Antibody Fv designs against a bacterial DUF4248 domain-containing protein

The target is a DUF4248 domain-containing protein from Bacteria, and the sequence used here is: MEDFINRSYTKKELGLMYFPESMPRTAVNHLMSWIRRCQPLWDELQEMGYEKTCKSFTPKQVKAIIDNLGEPGY

The starting binder is an antibody Fv, with H: marking its heavy chain, L: its light chain, and residues numbered sequentially along each chain: VH: QVQLPESGPRLVKPSETLSLTCSVSGESISTKRLFWTWIRQHPGKGLEWIGNINARGYTYYSPSLKTRLTISIDTSKNQFYLRLNSATAADTAVYYCARIVWGAGSPGSLVPGMDVWGQGTTVTVSS VL: DIVMTQSPLSLPVTPGEPASISCRSSQSDDDDDDDAFLDWYLQKPGQSPQLLIYLASNRVSGVPDRFSGSGSGTYFTLKISRVEAEDVGVYYCMQDLQQLKTFGQGTKVEIK

In silico complex, binder last:
Amino acid sequence: MEDFINRSYTKKELGLMYFPESMPRTAVNHLMSWIRRCQPLWDELQEMGYEKTCKSFTPKQVKAIIDNLGEPGY
Amino acid sequence: QVQLPESGPRLVKPSETLSLTCSVSGESISTKRLFWTWIRQHPGKGLEWIGNINARGYTYYSPSLKTRLTISIDTSKNQFYLRLNSATAADTAVYYCARIVWGAGSPGSLVPGMDVWGQGTTVTVSS
Amino acid sequence: DIVMTQSPLSLPVTPGEPASISCRSSQSDDDDDDDAFLDWYLQKPGQSPQLLIYLASNRVSGVPDRFSGSGSGTYFTLKISRVEAEDVGVYYCMQDLQQLKTFGQGTKVEIK
């Protein structure tokens, strides 16, 4: 596996990294469900300015996701 | 093999504090992706969720118990705890601790439910 | 407040026959993602509960394929295609909604 790079990712990019066998929309839905159900992560993202209409996560948001969910397997 | 034995006094007097310990073995309690959970089951009744805690001390409590409830964690002892103040006979139950895995990894490896349970310990609140 | 209603509460079955248990939530998840964080647990006599199904339809490793879960929104079903004697016990659904975990009342499955 290549090392995970902490940068901005789209929801589709990151979703597919966590759920690579899903269709892109399904992968995003799974990722968001996991994020919302992890209250410490969800609270952090909202404090960092997460909006439901955003298509991308900032590098700070990506780090919060990785710290709480672990690095994606791909 | 992750194991979650519960321990603590089996008899609690009314108005006193019900206190239990869950000792975690086979895994570090400090993993961010894990939540540690208390559940109880009243005699002849169903399961009732009490609350969760993670290694950073983030807690989430059942609204019905929140005013009397404290869940805490000691990562150096690999243990987490339940304190329920002002106990009444209604708190008589079997108390379980459980693990929730919350995190991604390889596809298909996620199990977001309470996948490991303790054996349970009976606590009676009686004078 | 979230209420999870199971039906039936008592389910006597003949071995080899199918069984079906329903679970209805008073409230659905309010996010757009459609994932149902709905679990099914079995508590066999004298044992701790064990997780059977997570995310409404996924069997935990080692759970026989005669168990299947389905449903979305506010209505979920657990089916046992052919009940065996080892399947007796109390079945609970549990919904995880906004970090609040709510169990159904339980369905006692027993052999006729």

All structures and binding effects described here are computed estimates, and only experiments could confirm them.

The first design joined H:K32S + H:A104P. H:K32, in CDR-H1, packed against target D67 and formed a salt bridge with it. H:A104, in CDR-H3, touched target Y18 and shared a backbone-to-backbone H-bond with target L69. The pair ranked better than the starting design and became the baseline. S32 kept a link to D67 through a side-chain H-bond to its backbone, while P104 now packed on Y18, F19, W34 and L69. The neighboring H:G105 took up a backbone-to-backbone H-bond with L69. Proline's larger nonpolar surface probably suits this mostly aromatic patch better than alanine's, but the two swaps were made together, so the gain can't be assigned to either.

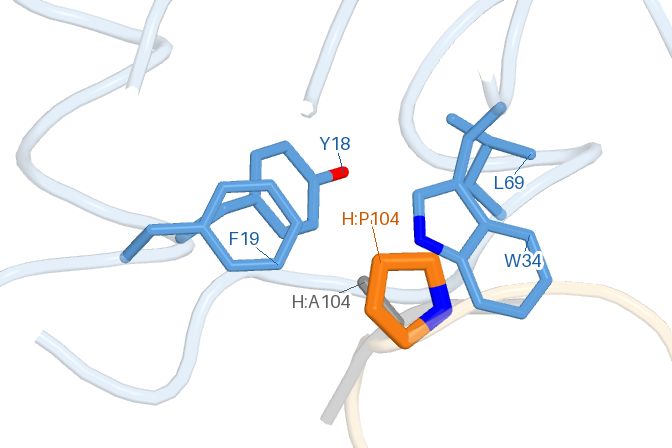
Close-up of H:A104P with target residues Y18, F19, W34 and L69; the old side chain is gray, the new one orange and the target's residues blue. Each close-up shows one of several predicted models, with close polar atoms joined by dashes; the description keeps to bonds found in a majority of the models.

The next design carried H:G103D + L:D32K. H:G103, in CDR-H3, only grazed target W34 and L69, and L:D32, in CDR-L1, had no lasting contact with the target. Predicted affinity fell sharply, and the baseline stayed as it was. Neither new side chain could be placed with confidence, so there are no new contacts to read. A charged aspartate beside the largely nonpolar W34 and L69 is a plausible problem, though the lysine may have contributed as well.

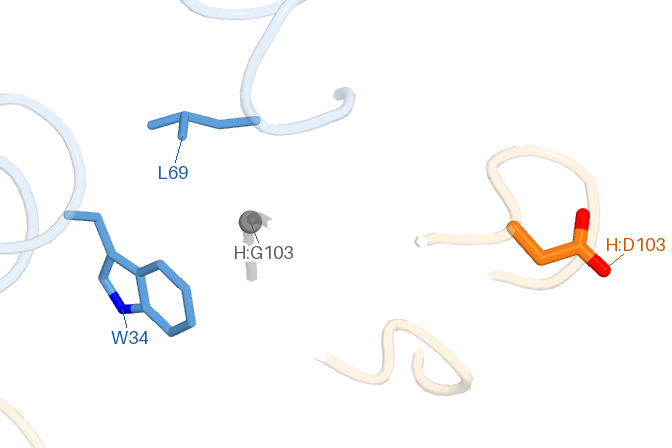
Close-up of H:G103D, laid onto the earlier design's pose, with target residues W34 and L69.

Two neighbors in CDR-L1 changed next, L:D34G + L:D35P. Neither aspartate held a steady contact with the target in the baseline. This design ranked better and was carried forward. P35 now packed on target H30 and W34, G34 came just within reach of H30, and the backbone of L:D33 gained an H-bond to H30. Replacing a charged side chain with a nonpolar one next to W34 is a likely reason, but the glycine came along with it and its share is unknown.

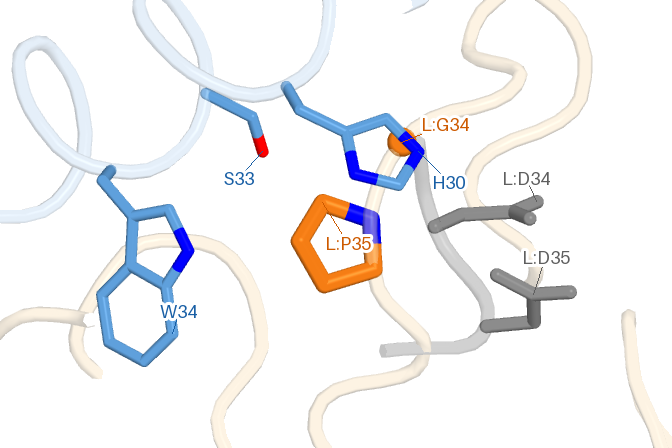
Close-up of L:D35P and L:D34G, with the old binder laid onto the new pose and target residues H30, S33 and W34.

L:F37D came next, also in CDR-L1. F37 packed its ring against target W34 and R37. With aspartate there, the modelled interaction became far weaker, and the swap was dropped. The model gave no reliable position for D37. An acid might have been expected to pair with R37, but any such attraction evidently did not make up for the aromatic surface lost beside W34.

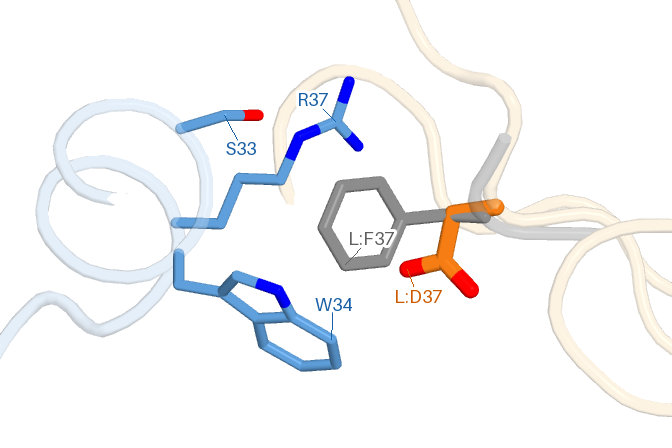
Close-up of L:F37D, laid onto the earlier design's pose, with target residues S33, W34 and R37.

The following design returned to position 104 of the heavy chain with H:P104G. In the baseline, P104 packed on target Y18, F19, W34 and L69. Predicted affinity dropped by a large margin, so proline stayed. G104 could not be placed reliably. Glycine has no side chain to cover those four residues, which probably accounts for much of the loss.

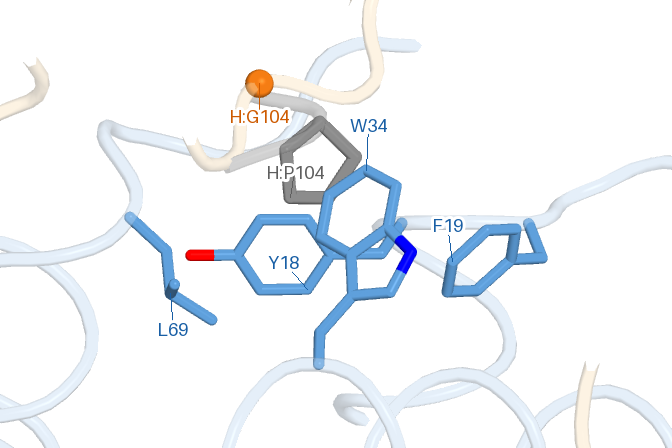
Close-up of H:P104G with target residues Y18, F19, W34 and L69.

L:D33N exchanged an acid for its neutral counterpart in CDR-L1. D33 made an H-bond to target N29, and its backbone made another to H30. The design ranked about level with the baseline, which was kept. N33 held on to the backbone H-bond to H30 but lost the one to N29. The charge seems to matter little here, perhaps because the contact that remained does not depend on the side chain.

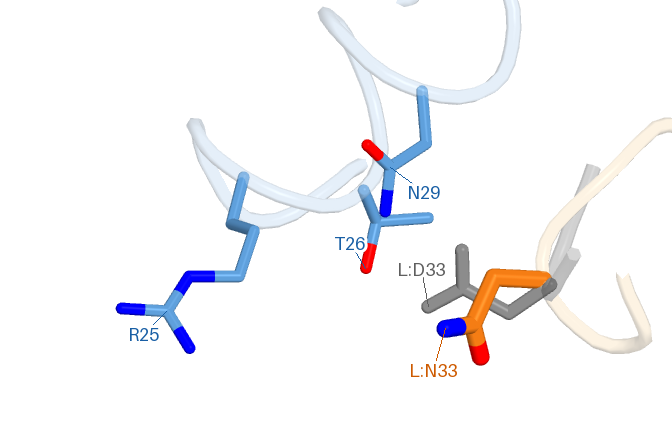
Close-up of L:D33N with target residues R25, T26 and N29.

In CDR-L3, L:D96E lengthened an acidic side chain by one carbon. D96 had met target R37 only through a backbone H-bond. The design ranked better and became the new baseline. E96 formed a salt bridge with R37, and L:D31 gained an H-bond to target S33. The longer side chain probably let the negative charge reach the arginine.

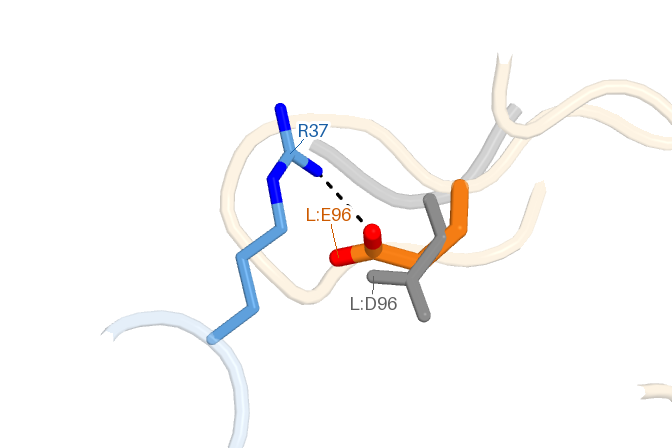
Close-up of L:D96E with target residue R37.

L:P35I then tested another nonpolar residue in CDR-L1, where P35 packed on target H30 and W34. The modelled interaction weakened greatly, and proline was retained. I35 had no steady contact, and the whole pose shifted. H:F35 came away from target C38 and P40, and H:W102 lost its H-bond to the backbone of W34. New contacts formed elsewhere, from H:N54 to N68 and from H:R56 to A64 and D67, without rescuing the prediction. Polarity can't explain this, since both residues are nonpolar; the difference in shape may.

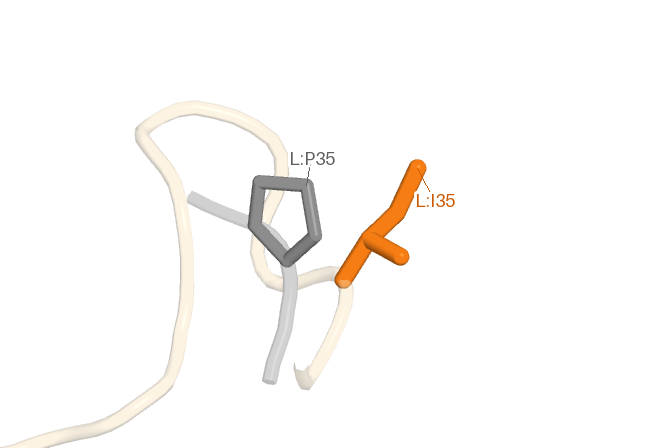
Close-up of L:P35I, with the old binder laid onto the new pose and no target residue close enough to be drawn.

H:R56D reversed a charge in CDR-H2. R56 formed a salt bridge with target E44. Predicted affinity fell steeply, and the baseline held. D56 touched nothing steadily, and the pose moved again: H:R33 lost G70, H:F35 lost C38, and H:W102 lost its H-bond to the backbone of W34. In exchange, L:D31 packed on target K52, L:P35 on N29 and L:F37 on R36. A likely cause is that aspartate would repel E44, where arginine attracts it.

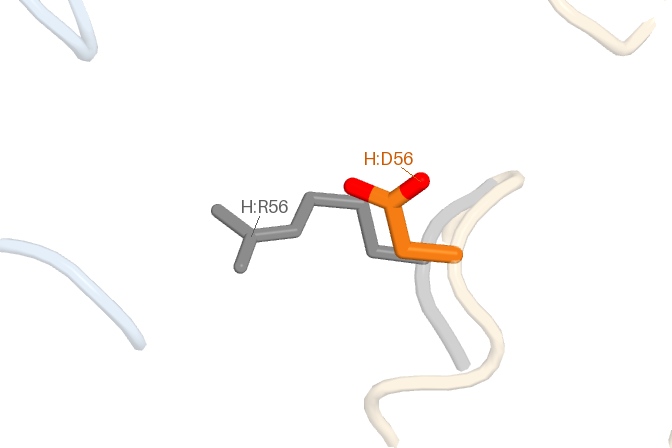
Close-up of H:R56D, with the old binder laid onto the new pose and no target residue close enough to be drawn.

A two-chain design followed, H:R33N + L:E96D. H:R33, in CDR-H1, packed on target L69 and G70, while L:E96 held its salt bridge with R37. The pair ranked far worse and was not kept. N33 packed on N68 and made a backbone-to-backbone H-bond with D67, but no longer covered L69 or G70. D96 went back to a backbone H-bond with R37. The shorter side chain at 33 is a reasonable suspect, though this design can't separate it from the change at 96.

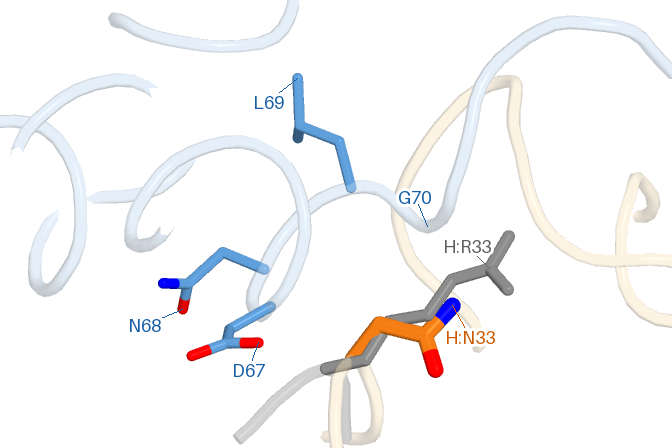
Close-up of H:R33N with target residues D67, N68, L69 and G70.

H:P112L replaced one nonpolar residue with another near the end of CDR-H3, where P112 packed on target W34. This design also ranked far below the baseline, which was left unchanged. L112 made no steady contact with the target, and the extra backbone H-bond from L:E96 to R37 did not compensate. Nonpolar character alone was apparently not enough; proline's shape may matter against this tryptophan.

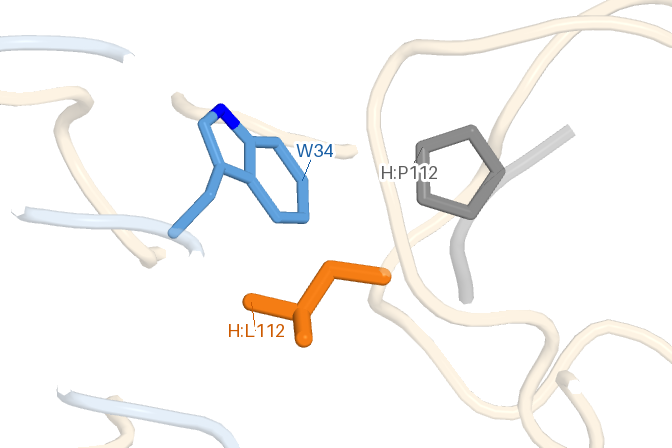
Close-up of H:P112L with target residue W34.

H:N54Y put an aromatic ring in CDR-H2, where N54 had only skimmed target P40. Predicted affinity hardly moved, and N54 stayed in the baseline. Y54 did pack on P40, H:Y60 gained an H-bond to Q39, and the backbone of L:E96 gained one to R37. Against that, H:F35 lost its packing on C38 and P40, and L:D31 lost a salt bridge with R36. The gains and losses may simply have offset each other.

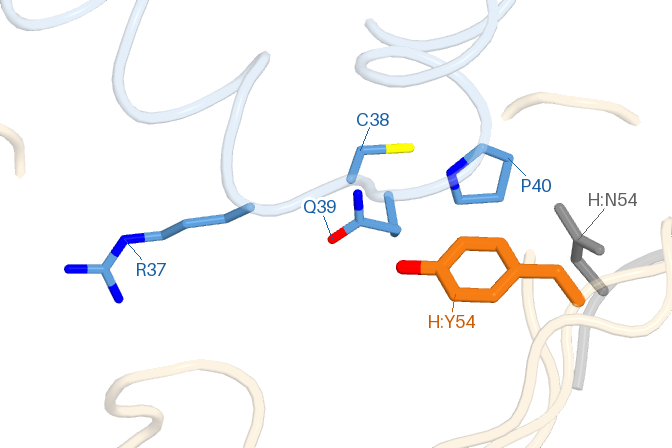
Close-up of H:N54Y with target residues R37, C38, Q39 and P40.

Another paired design combined H:G105N + L:D29S. H:G105 shared a backbone-to-backbone H-bond with target L69, and L:D29, in CDR-L1, formed a salt bridge with R37. The design ranked worse, so both original residues remained. N105 lost the link to L69, and the adjacent H:S106 lost a backbone-to-backbone H-bond with E71. S29 kept only a backbone H-bond to R37, and L:E96 added another. Serine cannot replace the charge that paired with R37, but the losses in CDR-H3 may be just as important.

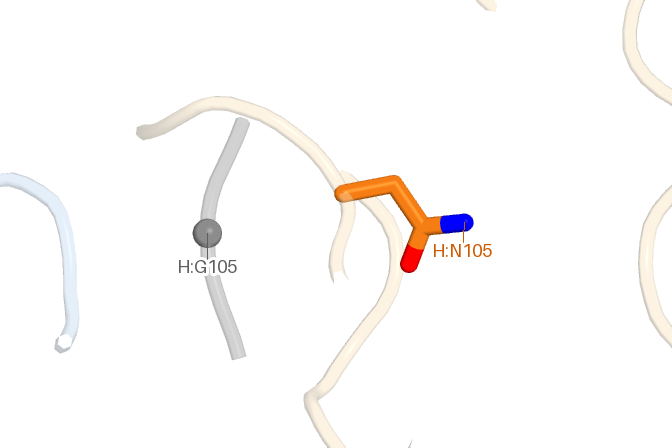
Close-up of H:G105N, with the old binder laid onto the new pose and no target residue close enough to be drawn.

H:P107R + H:S109G changed two CDR-H3 residues that had no steady contact with the target. The modelled interaction grew stronger, and the design became the baseline. R107 formed salt bridges with target D3 and E71, packed on M1 and E71, and made a side-chain H-bond to the backbone of E2. H:S106 also gained a side-chain H-bond to the backbone of G73. G109 still touched nothing. A positive charge suits this acidic corner, so arginine is the likelier contributor, but the glycine was never tried alone.

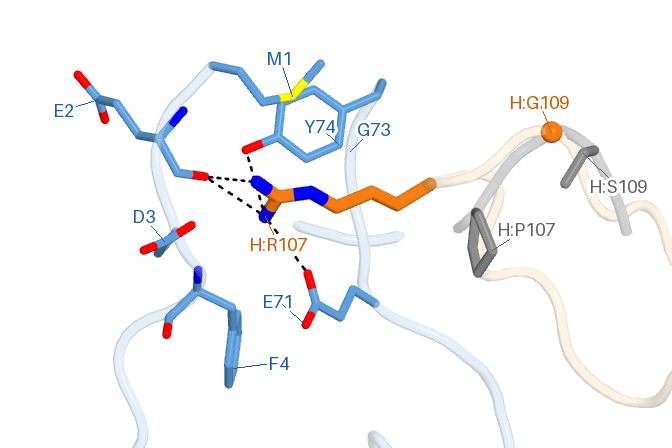
Close-up of H:P107R and H:S109G with target residues M1, E2, D3, F4, E71, G73 and Y74.

H:F35R + H:P104G altered two packing positions at once. H:F35, in CDR-H1, packed on target C38 and P40; H:P104 still covered Y18, F19, W34 and L69. Predicted affinity collapsed, and the baseline stood. Neither new residue could be positioned with confidence. Because P104G had already ranked far worse alone, this result says little about arginine at position 35.

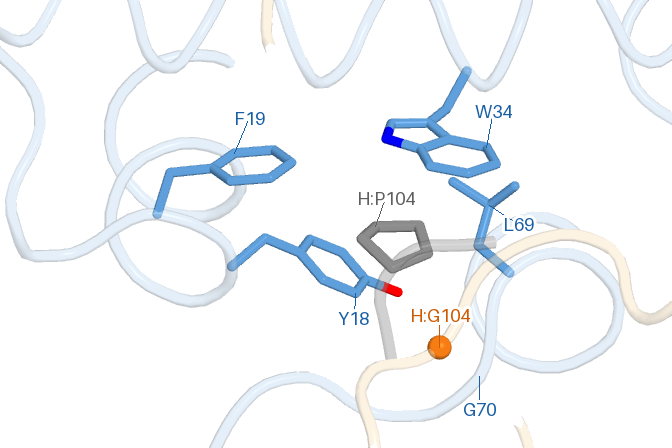
Close-up of H:P104G, laid onto the earlier design's pose, with target residues Y18, F19, W34, L69 and G70.

H:R33S tested CDR-H1 position 33 alone. R33 packed on target N68, L69 and G70 and made a side-chain H-bond to the backbone of L69. The design ranked far worse, and arginine was kept. S33 reached only N68. H:R107 picked up an H-bond to the backbone of L69 but gave up the one to E2 and its packing on E71, and H:S106 lost G73. Serine is probably too short to span the surface that arginine covered.

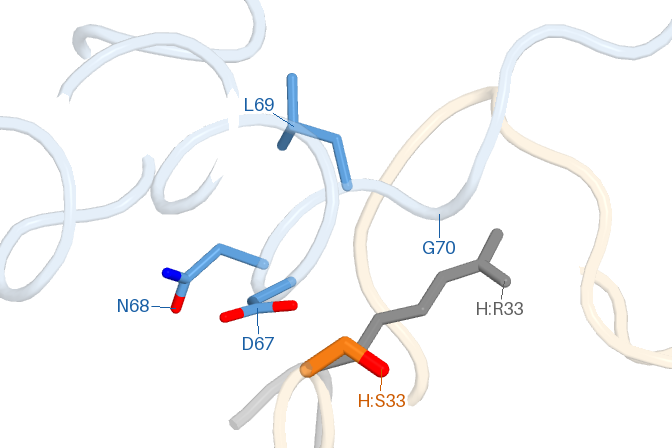
Close-up of H:R33S with target residues D67, N68, L69 and G70.

H:N54H + L:F37W enlarged one side chain on each antibody chain. H:N54 only brushed target P40, and L:F37 packed on W34 and R37. The design ranked better than the baseline and replaced it. H54 packed on P40, H:R56 gained a side-chain H-bond to the backbone of P40, and W37 packed on S33, W34 and R37. L:D31 lost its salt bridge with R36, and L:E96 lost its contacts with R37. Broader aromatic packing may have outweighed those polar losses, but the two swaps can't be credited separately.

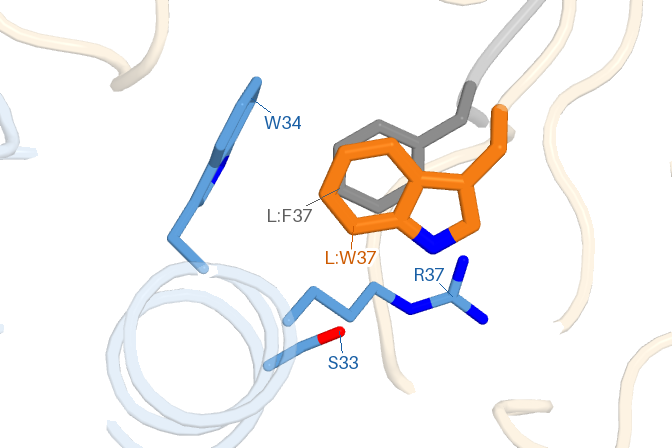
Close-up of L:F37W with target residues S33, W34 and R37.

That last design is the best of the series, and its predicted affinity is far above that of the starting binder. It carries H:K32S, H:N54H, H:A104P, H:P107R and H:S109G in the heavy chain, and L:D34G, L:D35P, L:F37W and L:D96E in the light chain: VH: QVQLPESGPRLVKPSETLSLTCSVSGESISTSRLFWTWIRQHPGKGLEWIGNIHARGYTYYSPSLKTRLTISIDTSKNQFYLRLNSATAADTAVYYCARIVWGPGSRGGLVPGMDVWGQGTTVTVSS VL: DIVMTQSPLSLPVTPGEPASISCRSSQSDDDDDGPAWLDWYLQKPGQSPQLLIYLASNRVSGVPDRFSGSGSGTYFTLKISRVEAEDVGVYYCMQELQQLKTFGQGTKVEIK

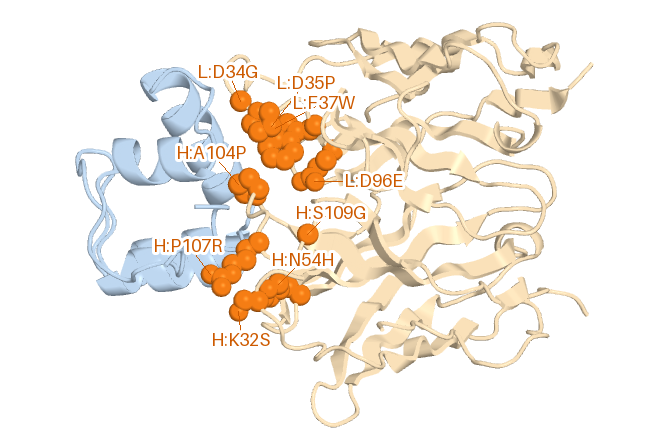
The whole final complex, with the target in pale blue, the binder in pale orange and the side chains that differ from the start as orange spheres.

Taken together, the predictions favor a binder that surrounds target W34 with well-fitted nonpolar and aromatic side chains. H:W102, H:P104, H:P112, L:P35 and L:W37 all pack there in the final model. Proline was far better than glycine at H:104, leucine at H:112 and isoleucine at L:35, so shape seems to count as well as nonpolar character. L:37 calls for an aromatic ring and not an acid; tryptophan's edge over phenylalanine was seen only together with H:N54H. H:W102 was never varied, so its importance is inferred from its contacts.

Around that core, charges should be matched to the surface. The predictions favor arginine at H:33, where it reaches across N68, L69 and G70, and at H:56, where it faces E44. Arginine at H:107 is supported by its pairing with D3 and E71, although it arrived with S109G. Acids in CDR-L1 suit R37, with L:D29 and L:D31 both bridging to it in the final model. Glutamate at L:96 helped when introduced, but its contact with R37 was gone in the final model, so its continuing value is uncertain. L:33 tolerated either aspartate or asparagine.

The main things to avoid are an acid facing E44, an acid in place of the ring at L:37, and short side chains at H:33. Trading away the prolines that fit around W34 is equally unfavorable. Changes at H:103 and H:105 deserve caution too, though both were tested only alongside another swap.